# Minibinder design against a Chloroflexota glutaredoxin

Target, glutaredoxin from Chloroflexota: MNARKQRIGAEEAWQMLSQAKEVYVVNGRKIQHWQPDETNKEAILAKAIGRSGNLRAPTIKIGDSYIVGFNEALYEEMM

Starting binder: MNYEVEVQPSADKESAKLALLFKKNGRPAILVYDVNEGKAYLFENGKRFVSDASRLRNLSFEEIRKELTKMMEEKGYEPVEPKYKYYQ

The two are predicted to dock like this:
């Protein structure tokens, strides 16, 4: 098992992301957010899963919110 | 706001970024290294600190993680293990 690399596929990513009250997904300068539920699951995963089929990096959880992707202003605001 | 922070594996070549979690004086801090820019971003206490770390860009993510962790420990930060142990 390669302990230095691990992939989080769409199903596992949803199990993680759906536990939060808010999910933010960063695409460049654009930031989208949702309160995760079954009605927006596909929309969230379409943005949160990268071309590799795995959860995009970085992904952090602060309080009750997940942030997928990196945005300086968002990190500064939430930290 | 709750300061509990979890970091997932973040050394995905697609994103080219590495995120590391630390604490100092009981407060969380996140260090993000951007390989393409060669910059390190430190977020803590509602502030952002940016430094040039371009010397590290040609190292593997494992090597970058070790070097950044060493530098942060020398400044009094304690590394914090993520709840999900995903490594690159």
């Amino acid at each position: 098992m390669n302990a230095r690399k691990q992939r989080i596929g769409a199903e596992e990513a949803w199990q993680m992301l759906s536990q939060a009250k808010e999910v933010y997904v960063v695409n460049g300068r654009k930031i989208q957010h949702w309160q995760p539920d079954e009605t927006n699951k596909e929309a969230i995963l379409a943005k949160a899963i990268g071309r590799s089929g795995n959860l995009r990096a970085p992904t952090i959880k602060i309080g009750d919110s997940y942030i997928v992707g990196f945005n300086e202003a968002l990190y500064e605001e939430m930290m | 706001m709750n300061y509990e922070v979890e970091v997932q594996p973040s050394a995905d070549k697609e994103s080219a970024k590495l995120a590391l979690l630390f604490k100092k004086n009981g407060r969380p801090a996140i260090l993000v290294y951007d390989v393409n820019e060669g910059k390190a971003y430190l977020f803590e206490n509602g502030k952002r600190f940016v430094s040039d770390a371009s010397r590290l860009r040609n190292l593997s993510f494992e090597e970058i993680r070790k070097e950044l962790t060493k530098m942060m420990e020398e400044k009094g930060y304690e590394p914090v293990e993520p709840k999900y142990k995903y490594y690159q």

All structures and outcomes here are computed predictions, and experiments might show something different.

## N2S + Y86H

Binder loop residue N2 grazes target I62 and G63, while Y86 rests on target Q6 and I8 and hydrogen-bonds to E12. The pair is expected to leave the complex about as strong as before. Neither new residue keeps a steady contact, so the tyrosine's interactions seem dispensable here. The starting binder remains the best design so far.

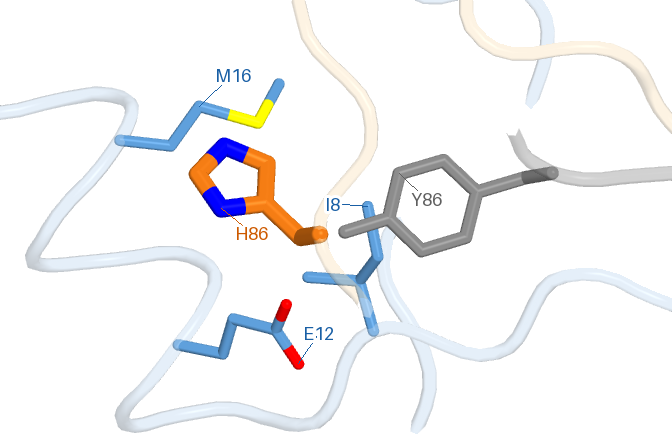
Y86H near target I8, E12 and M16, with the old binder overlaid on the new pose (old side chain gray, new orange, target residues blue). These views use one predicted model apiece and draw its polar contacts as dashes; the text goes by what most predictions agree on, which may be fewer bonds.

## D12W + Q88Y

Binder D12 has no steady partner, and the terminal Q88 brushes target R7. In this candidate, predicted recognition of the target is intact. Y88 lies against R7, but W12 finds no lasting contact. The added aromatic bulk brings no clear benefit and is not kept.

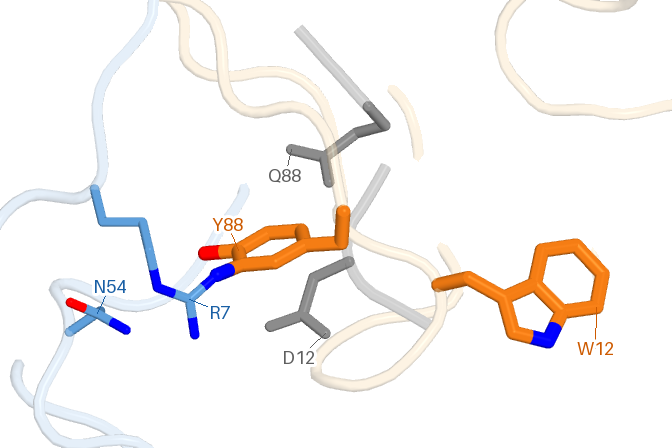
Q88Y and D12W with target R7 and N54, the old binder overlaid on the new pose.

## K47N + Y84L

Binder strand residue K47 lightly touches target E76, and loop residue Y84 skims target Q19 and Y66. Predicted affinity turns out lower, and both replacements are dropped. L84 reaches target I8, while binder Y86 loses its packing there and on Q6. N47 stays near E76 but lacks a positive charge to complement it. Either change could explain the decline.

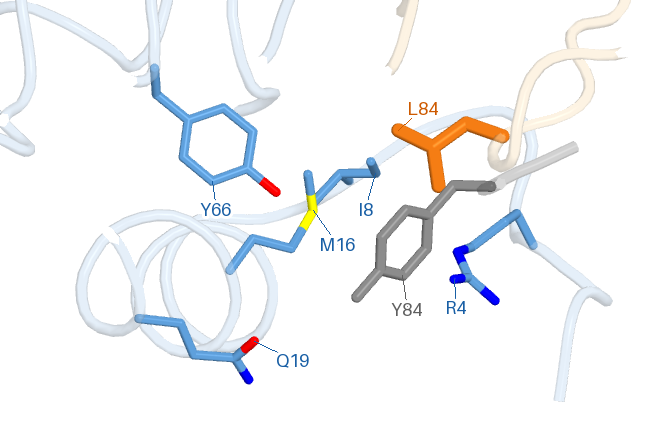
Y84L among target R4, I8, M16, Q19 and Y66.

## V32A + Y84L

Binder V32, on the third strand, sits against target F70 and Y75; Y84 has only glancing contact with Q19 and Y66. Modelled binding worsens sharply, so neither is kept. A32 retains F70 but loses Y75, and L84 has no steady partner. Alanine probably leaves a gap against the aromatic rings, though its effect is not isolated.

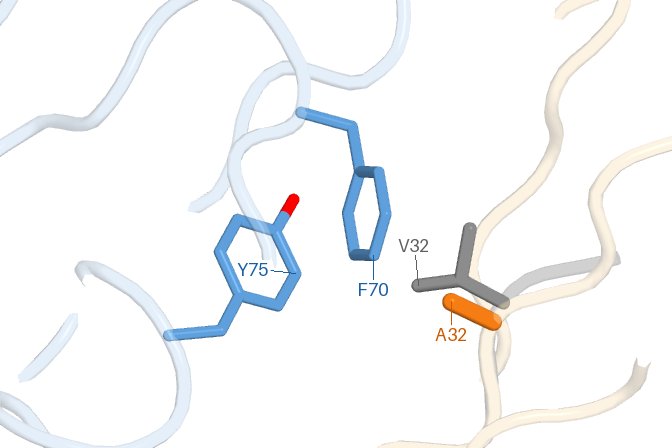
V32A beside target F70 and Y75.

## V5P + K47W

Binder V5, on the first strand, is in faint contact with target K61, as is binder K47 with target E76. With these replacements, the binder is predicted to bind far less avidly, and the candidate is discarded. No reliable pose emerges. Proline lacks the backbone NH used in strand pairing and tryptophan adds considerable bulk, but both explanations are conjecture.

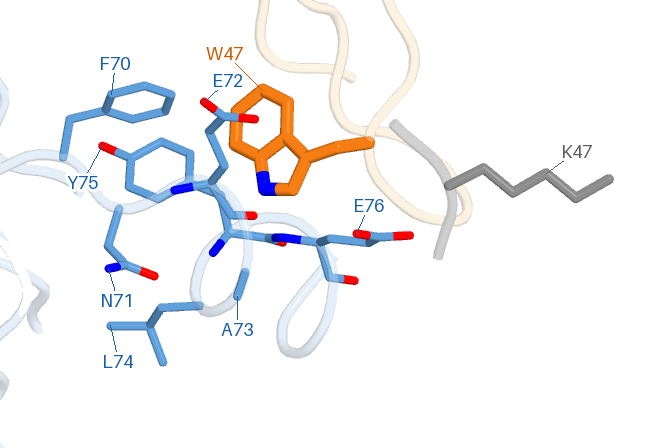
K47W overlaid on the earlier design's pose, near target residues F70 to E76.

## F43V + E62Q

Binder F43 spans target F70, E72, Y75, E76 and M79, whereas helix residue E62 has no steady partner. In predicted binding, this is a step backward and is not carried on. V43 loses F70, and Q62 just reaches target M1. The pose shifts, bringing the binder's first strand against the target but breaking the backbone bond from binder G46 to M79 and the salt bridge from binder R48 to E72. Valine is plausibly too small for this broad patch, although E62Q may contribute.

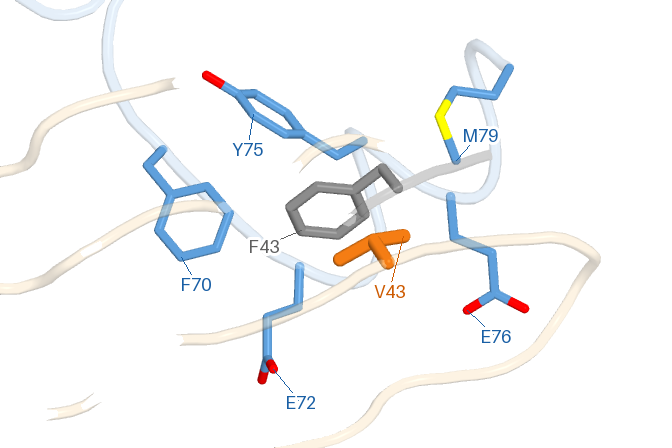
F43V facing target F70, E72, Y75, E76 and M79.

## N45R

Binder loop residue N45 sits at the fringe of target M79. N45R is expected to leave the strength of the complex essentially unchanged. Arginine makes the same marginal contact, suggesting that the side chain matters little here. The starting binder stays in place.

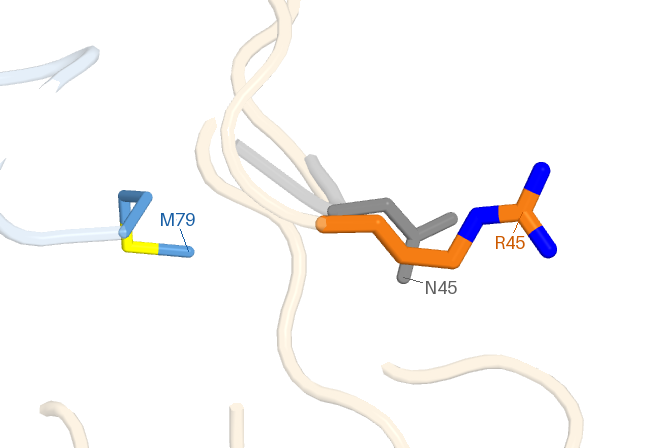
N45R next to target M79.

## Y41F

Binder Y41, on the fourth strand, leans on target F70 and E72. In the Y41F candidate, modelled recognition is preserved. Phenylalanine keeps both contacts, so the ring seems to suffice without the hydroxyl. With no gain, the replacement is set aside.

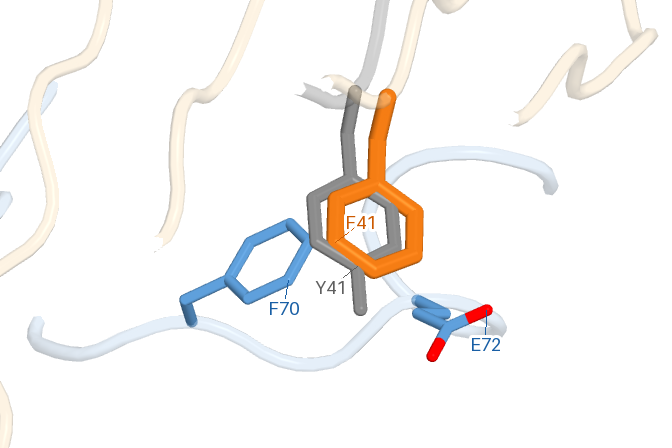
Y41F against target F70 and E72.

## A29L

Binder strand residue A29 makes only slight contact with target M79. Predicted affinity following A29L is about the same, and alanine stays. Leucine engages M79 no further, probably because neighbouring side chains on a strand point to opposite faces, and it is binder I30 that faces the target.

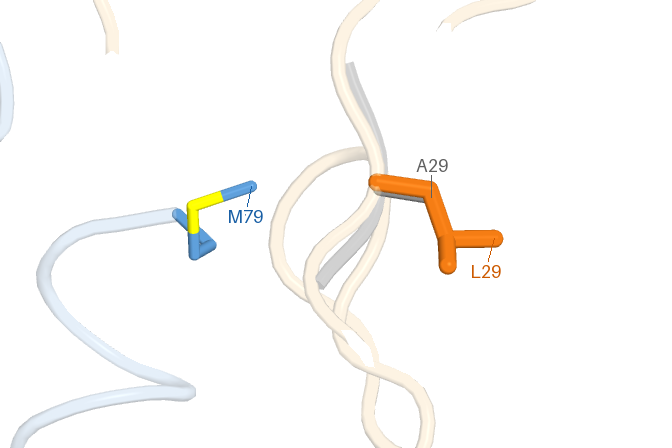
A29L near target M79.

## Y86P

Binder Y86 contacts target Q6 and I8, with a hydrogen bond to E12. Computed binding with Y86P holds. Proline keeps only the I8 contact, further evidence that the tyrosine is not essential. The starting binder is still the best design so far.

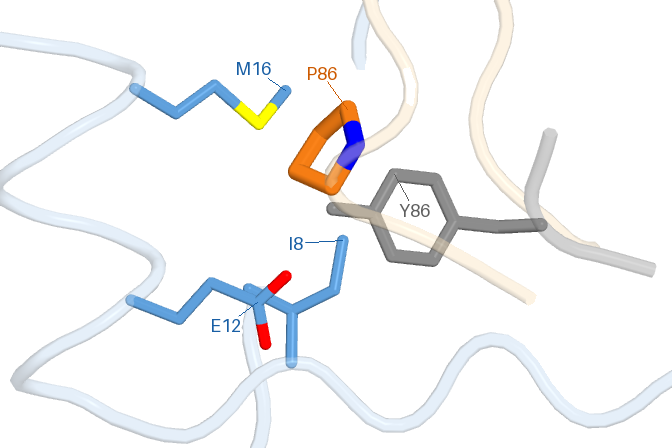
Y86P with target I8, E12 and M16, the old binder overlaid on the new pose.

## Y3L + N45R

Binder loop residues Y3 and N45 both graze target M79. With this pair, the binder is predicted to bind more avidly, and it becomes the best design so far. L3 settles against target I62, while R45 remains peripheral. Elsewhere, binder E14 gains a salt bridge to target R51, and binder A19 takes over from K17 on target P58. Since N45R alone is neutral, the likely source is leucine's hydrophobic fit with I62.

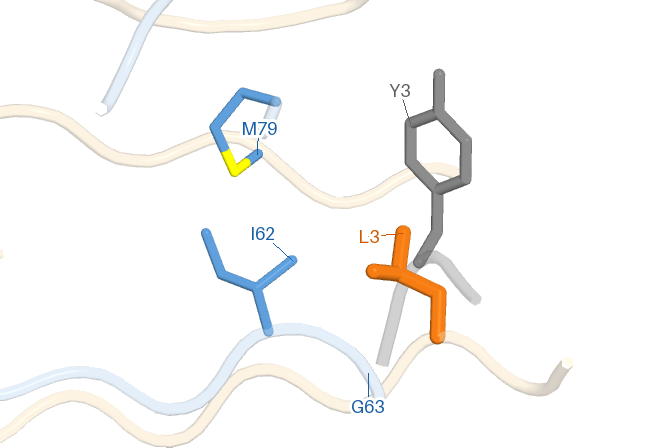
Y3L beside target I62, G63 and M79.

## E14Y + R65L

Binder E14 now forms a salt bridge with target R51, and helix residue R65 brushes target M1. In predicted binding, the candidate is neither a gain nor a loss, and it is not adopted. Neither Y14 nor L65 holds a steady contact. The salt bridge apparently adds little, as is common for ion pairs on loops.

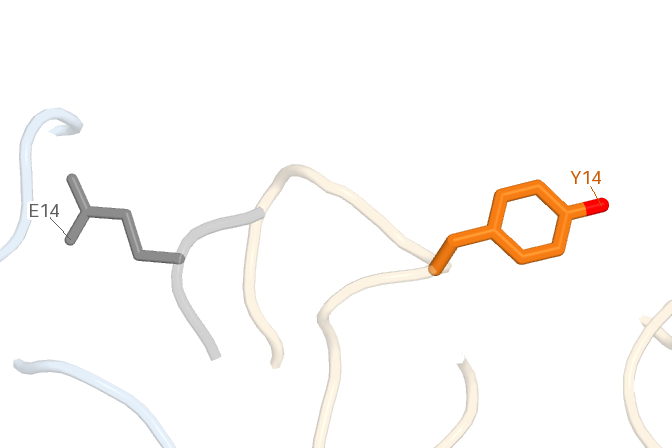
E14Y, with the old binder overlaid on the new pose and no target residue close enough to draw.

## R48D + Y86H

Binder R48 forms salt bridges with target E72 and E76, and Y86 lies along target Q6, R7 and I8. The pair is expected to weaken the complex and is dropped. D48 puts a negative charge beside both glutamates, and binder Y41 loses a hydrogen bond to E72. H86 stays on R7 and I8 and bonds to the Q6 backbone. Because histidine was tolerated there earlier, charge repulsion is the likelier cause.

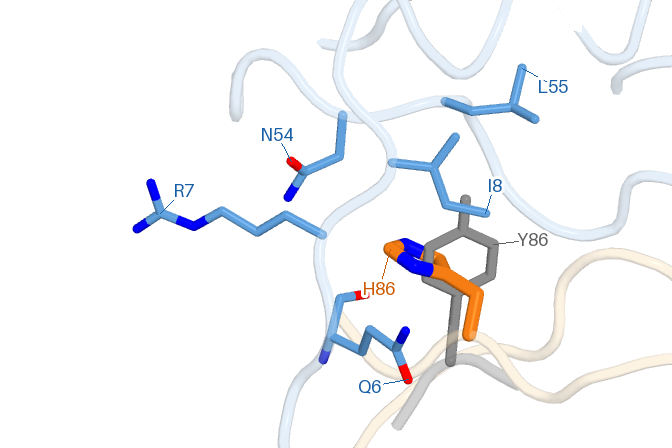
Y86H near target Q6, R7, I8, N54 and L55.

## Q8L + I30L

Binder Q8 touches target M16 and pairs with the T59 backbone, while binder I30 rests on target Y75 and M79. In this candidate, predicted recognition is better, making it the best design so far. L8 keeps the same contacts with a nonpolar side chain suited to methionine, and L30 additionally reaches target I60. Binder V5 also gains target I62 and M79, and binder P9 gains L55, although the E14 salt bridge disappears. Fuller hydrophobic packing probably explains the gain, but the two leucines' contributions cannot be separated.

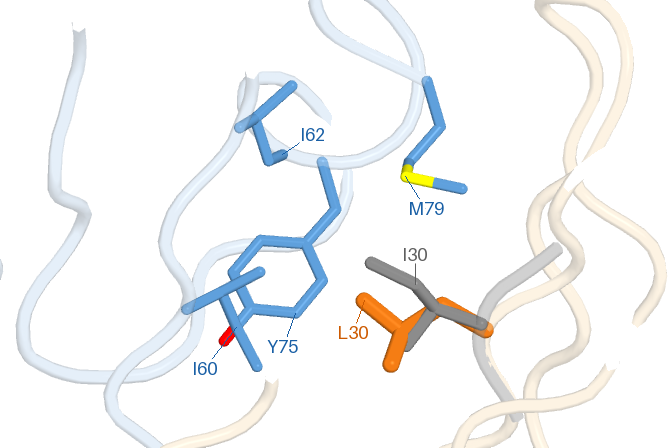
I30L among target I60, I62, Y75 and M79.

## Y84L

Binder Y84 now skims target R4, K5 and Q6. Modelled affinity following Y84L turns out about level, so tyrosine stays. L84 meets target M16, but binder P9 loses its packing and its backbone bond to T59, perhaps offsetting that contact. Although the background differs, this result suggests that K47N and V32A drove the earlier declines.

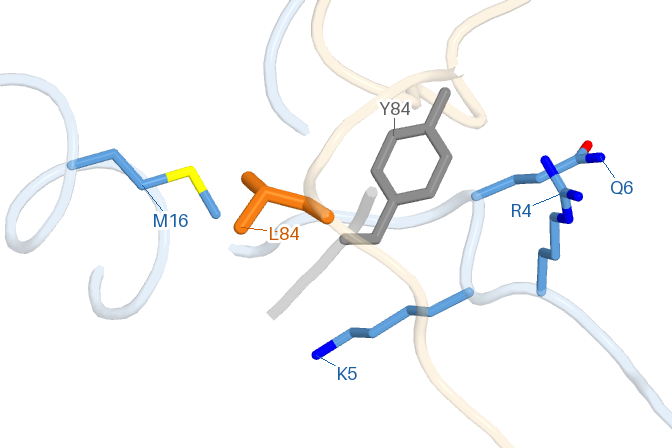
Y84L near target R4, K5, Q6 and M16.

## P9I

Binder P9, on the first strand, lies against target L55 and A57 and makes a backbone bond with T59. Predicted binding with P9I improves, giving a new best design so far. Isoleucine preserves these contacts and also packs against target I8 and T59. Binder L8 gains T59 packing too, and binder Y84 hydrogen-bonds to target E12. A branched, strand-favoring side chain likely fills this nonpolar site better than proline.

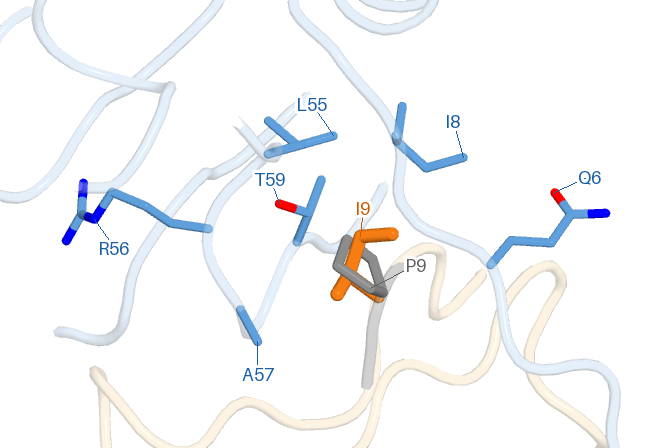
P9I surrounded by target Q6, I8, L55, R56, A57 and T59.

## L30T + V32S

Binder L30 covers target I60, Y75 and M79, and V32 adjoins target F70 and Y75. With these replacements, the binder is expected to bind much less avidly, and they are rejected. The complex has no dependable pose from which to read contacts. Smaller, polar side chains presumably serve this hydrophobic patch poorly, consistent with the V32A candidate.

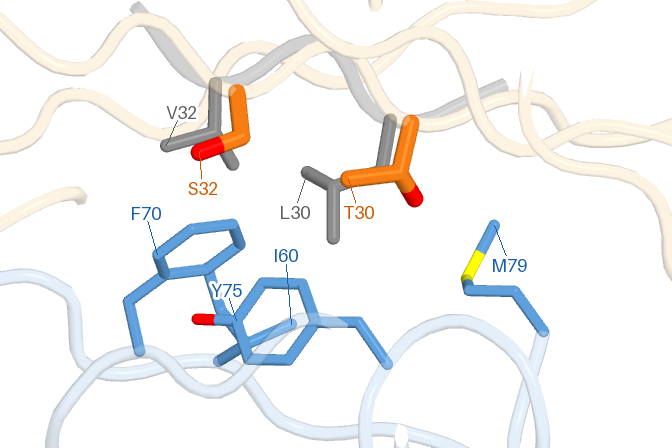
L30T and V32S overlaid on the earlier design's pose, with target I60, F70, Y75 and M79.

## S15A + K85N

Binder S15 hydrogen-bonds to the backbone of target A57, while K85 touches target A3 and pairs with the R4 backbone. In modelled binding, this is a step down, and neither replacement is kept. A15 lacks the hydroxyl and only grazes A57, and N85 moves to target Q6. Hydrogen bonds from binder E14 to target R51 and from binder Y84 to target E12 also vanish. New polar contacts elsewhere apparently fail to compensate, and either replacement could be responsible.

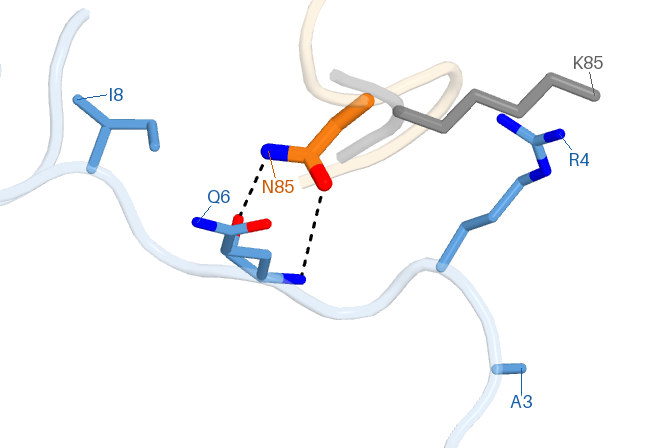
K85N near target A3, R4, Q6 and I8.

## The resulting design

The best design overall carries Y3L + Q8L + P9I + I30L + N45R. It is predicted to bind far better than the starting binder, with a confidently modelled interface.

Final binder: MNLEVEVLISADKESAKLALLFKKNGRPALLVYDVNEGKAYLFERGKRFVSDASRLRNLSFEEIRKELTKMMEEKGYEPVEPKYKYYQ

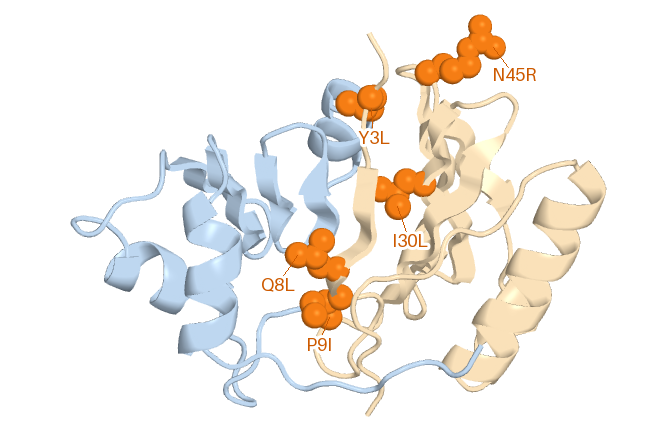
The final complex, with the target pale blue, the binder pale orange and side chains that differ from the start as orange spheres.

## What this target wants from a binder

The predictions favor a binder strand that pairs with the target backbone at T59, K61 and G63 and carries aliphatic side chains. Binder L3 and V5 cover target I62 and M79, L8 meets M16, and I9 fits among I8, L55, A57 and T59. Isoleucine at position 9 is the one gain shown by a single replacement.

They also favor full hydrophobic coverage of target I60, F70, Y75 and M79, here by leucine at binder position 30, valine at 32 and aromatic rings at 41 and 43. Beside this patch, binder R48 supplies a positive charge for target E72 and E76. The polar contacts of binder S15 and K85 seem worth preserving, whereas positions 14, 45 and 86 tolerate change.

The replacements to avoid, all inferred from paired changes, are smaller or polar residues at binder positions 30, 32 and 43, an acid at 48, and possibly proline at 5 or loss of the lysine at 47.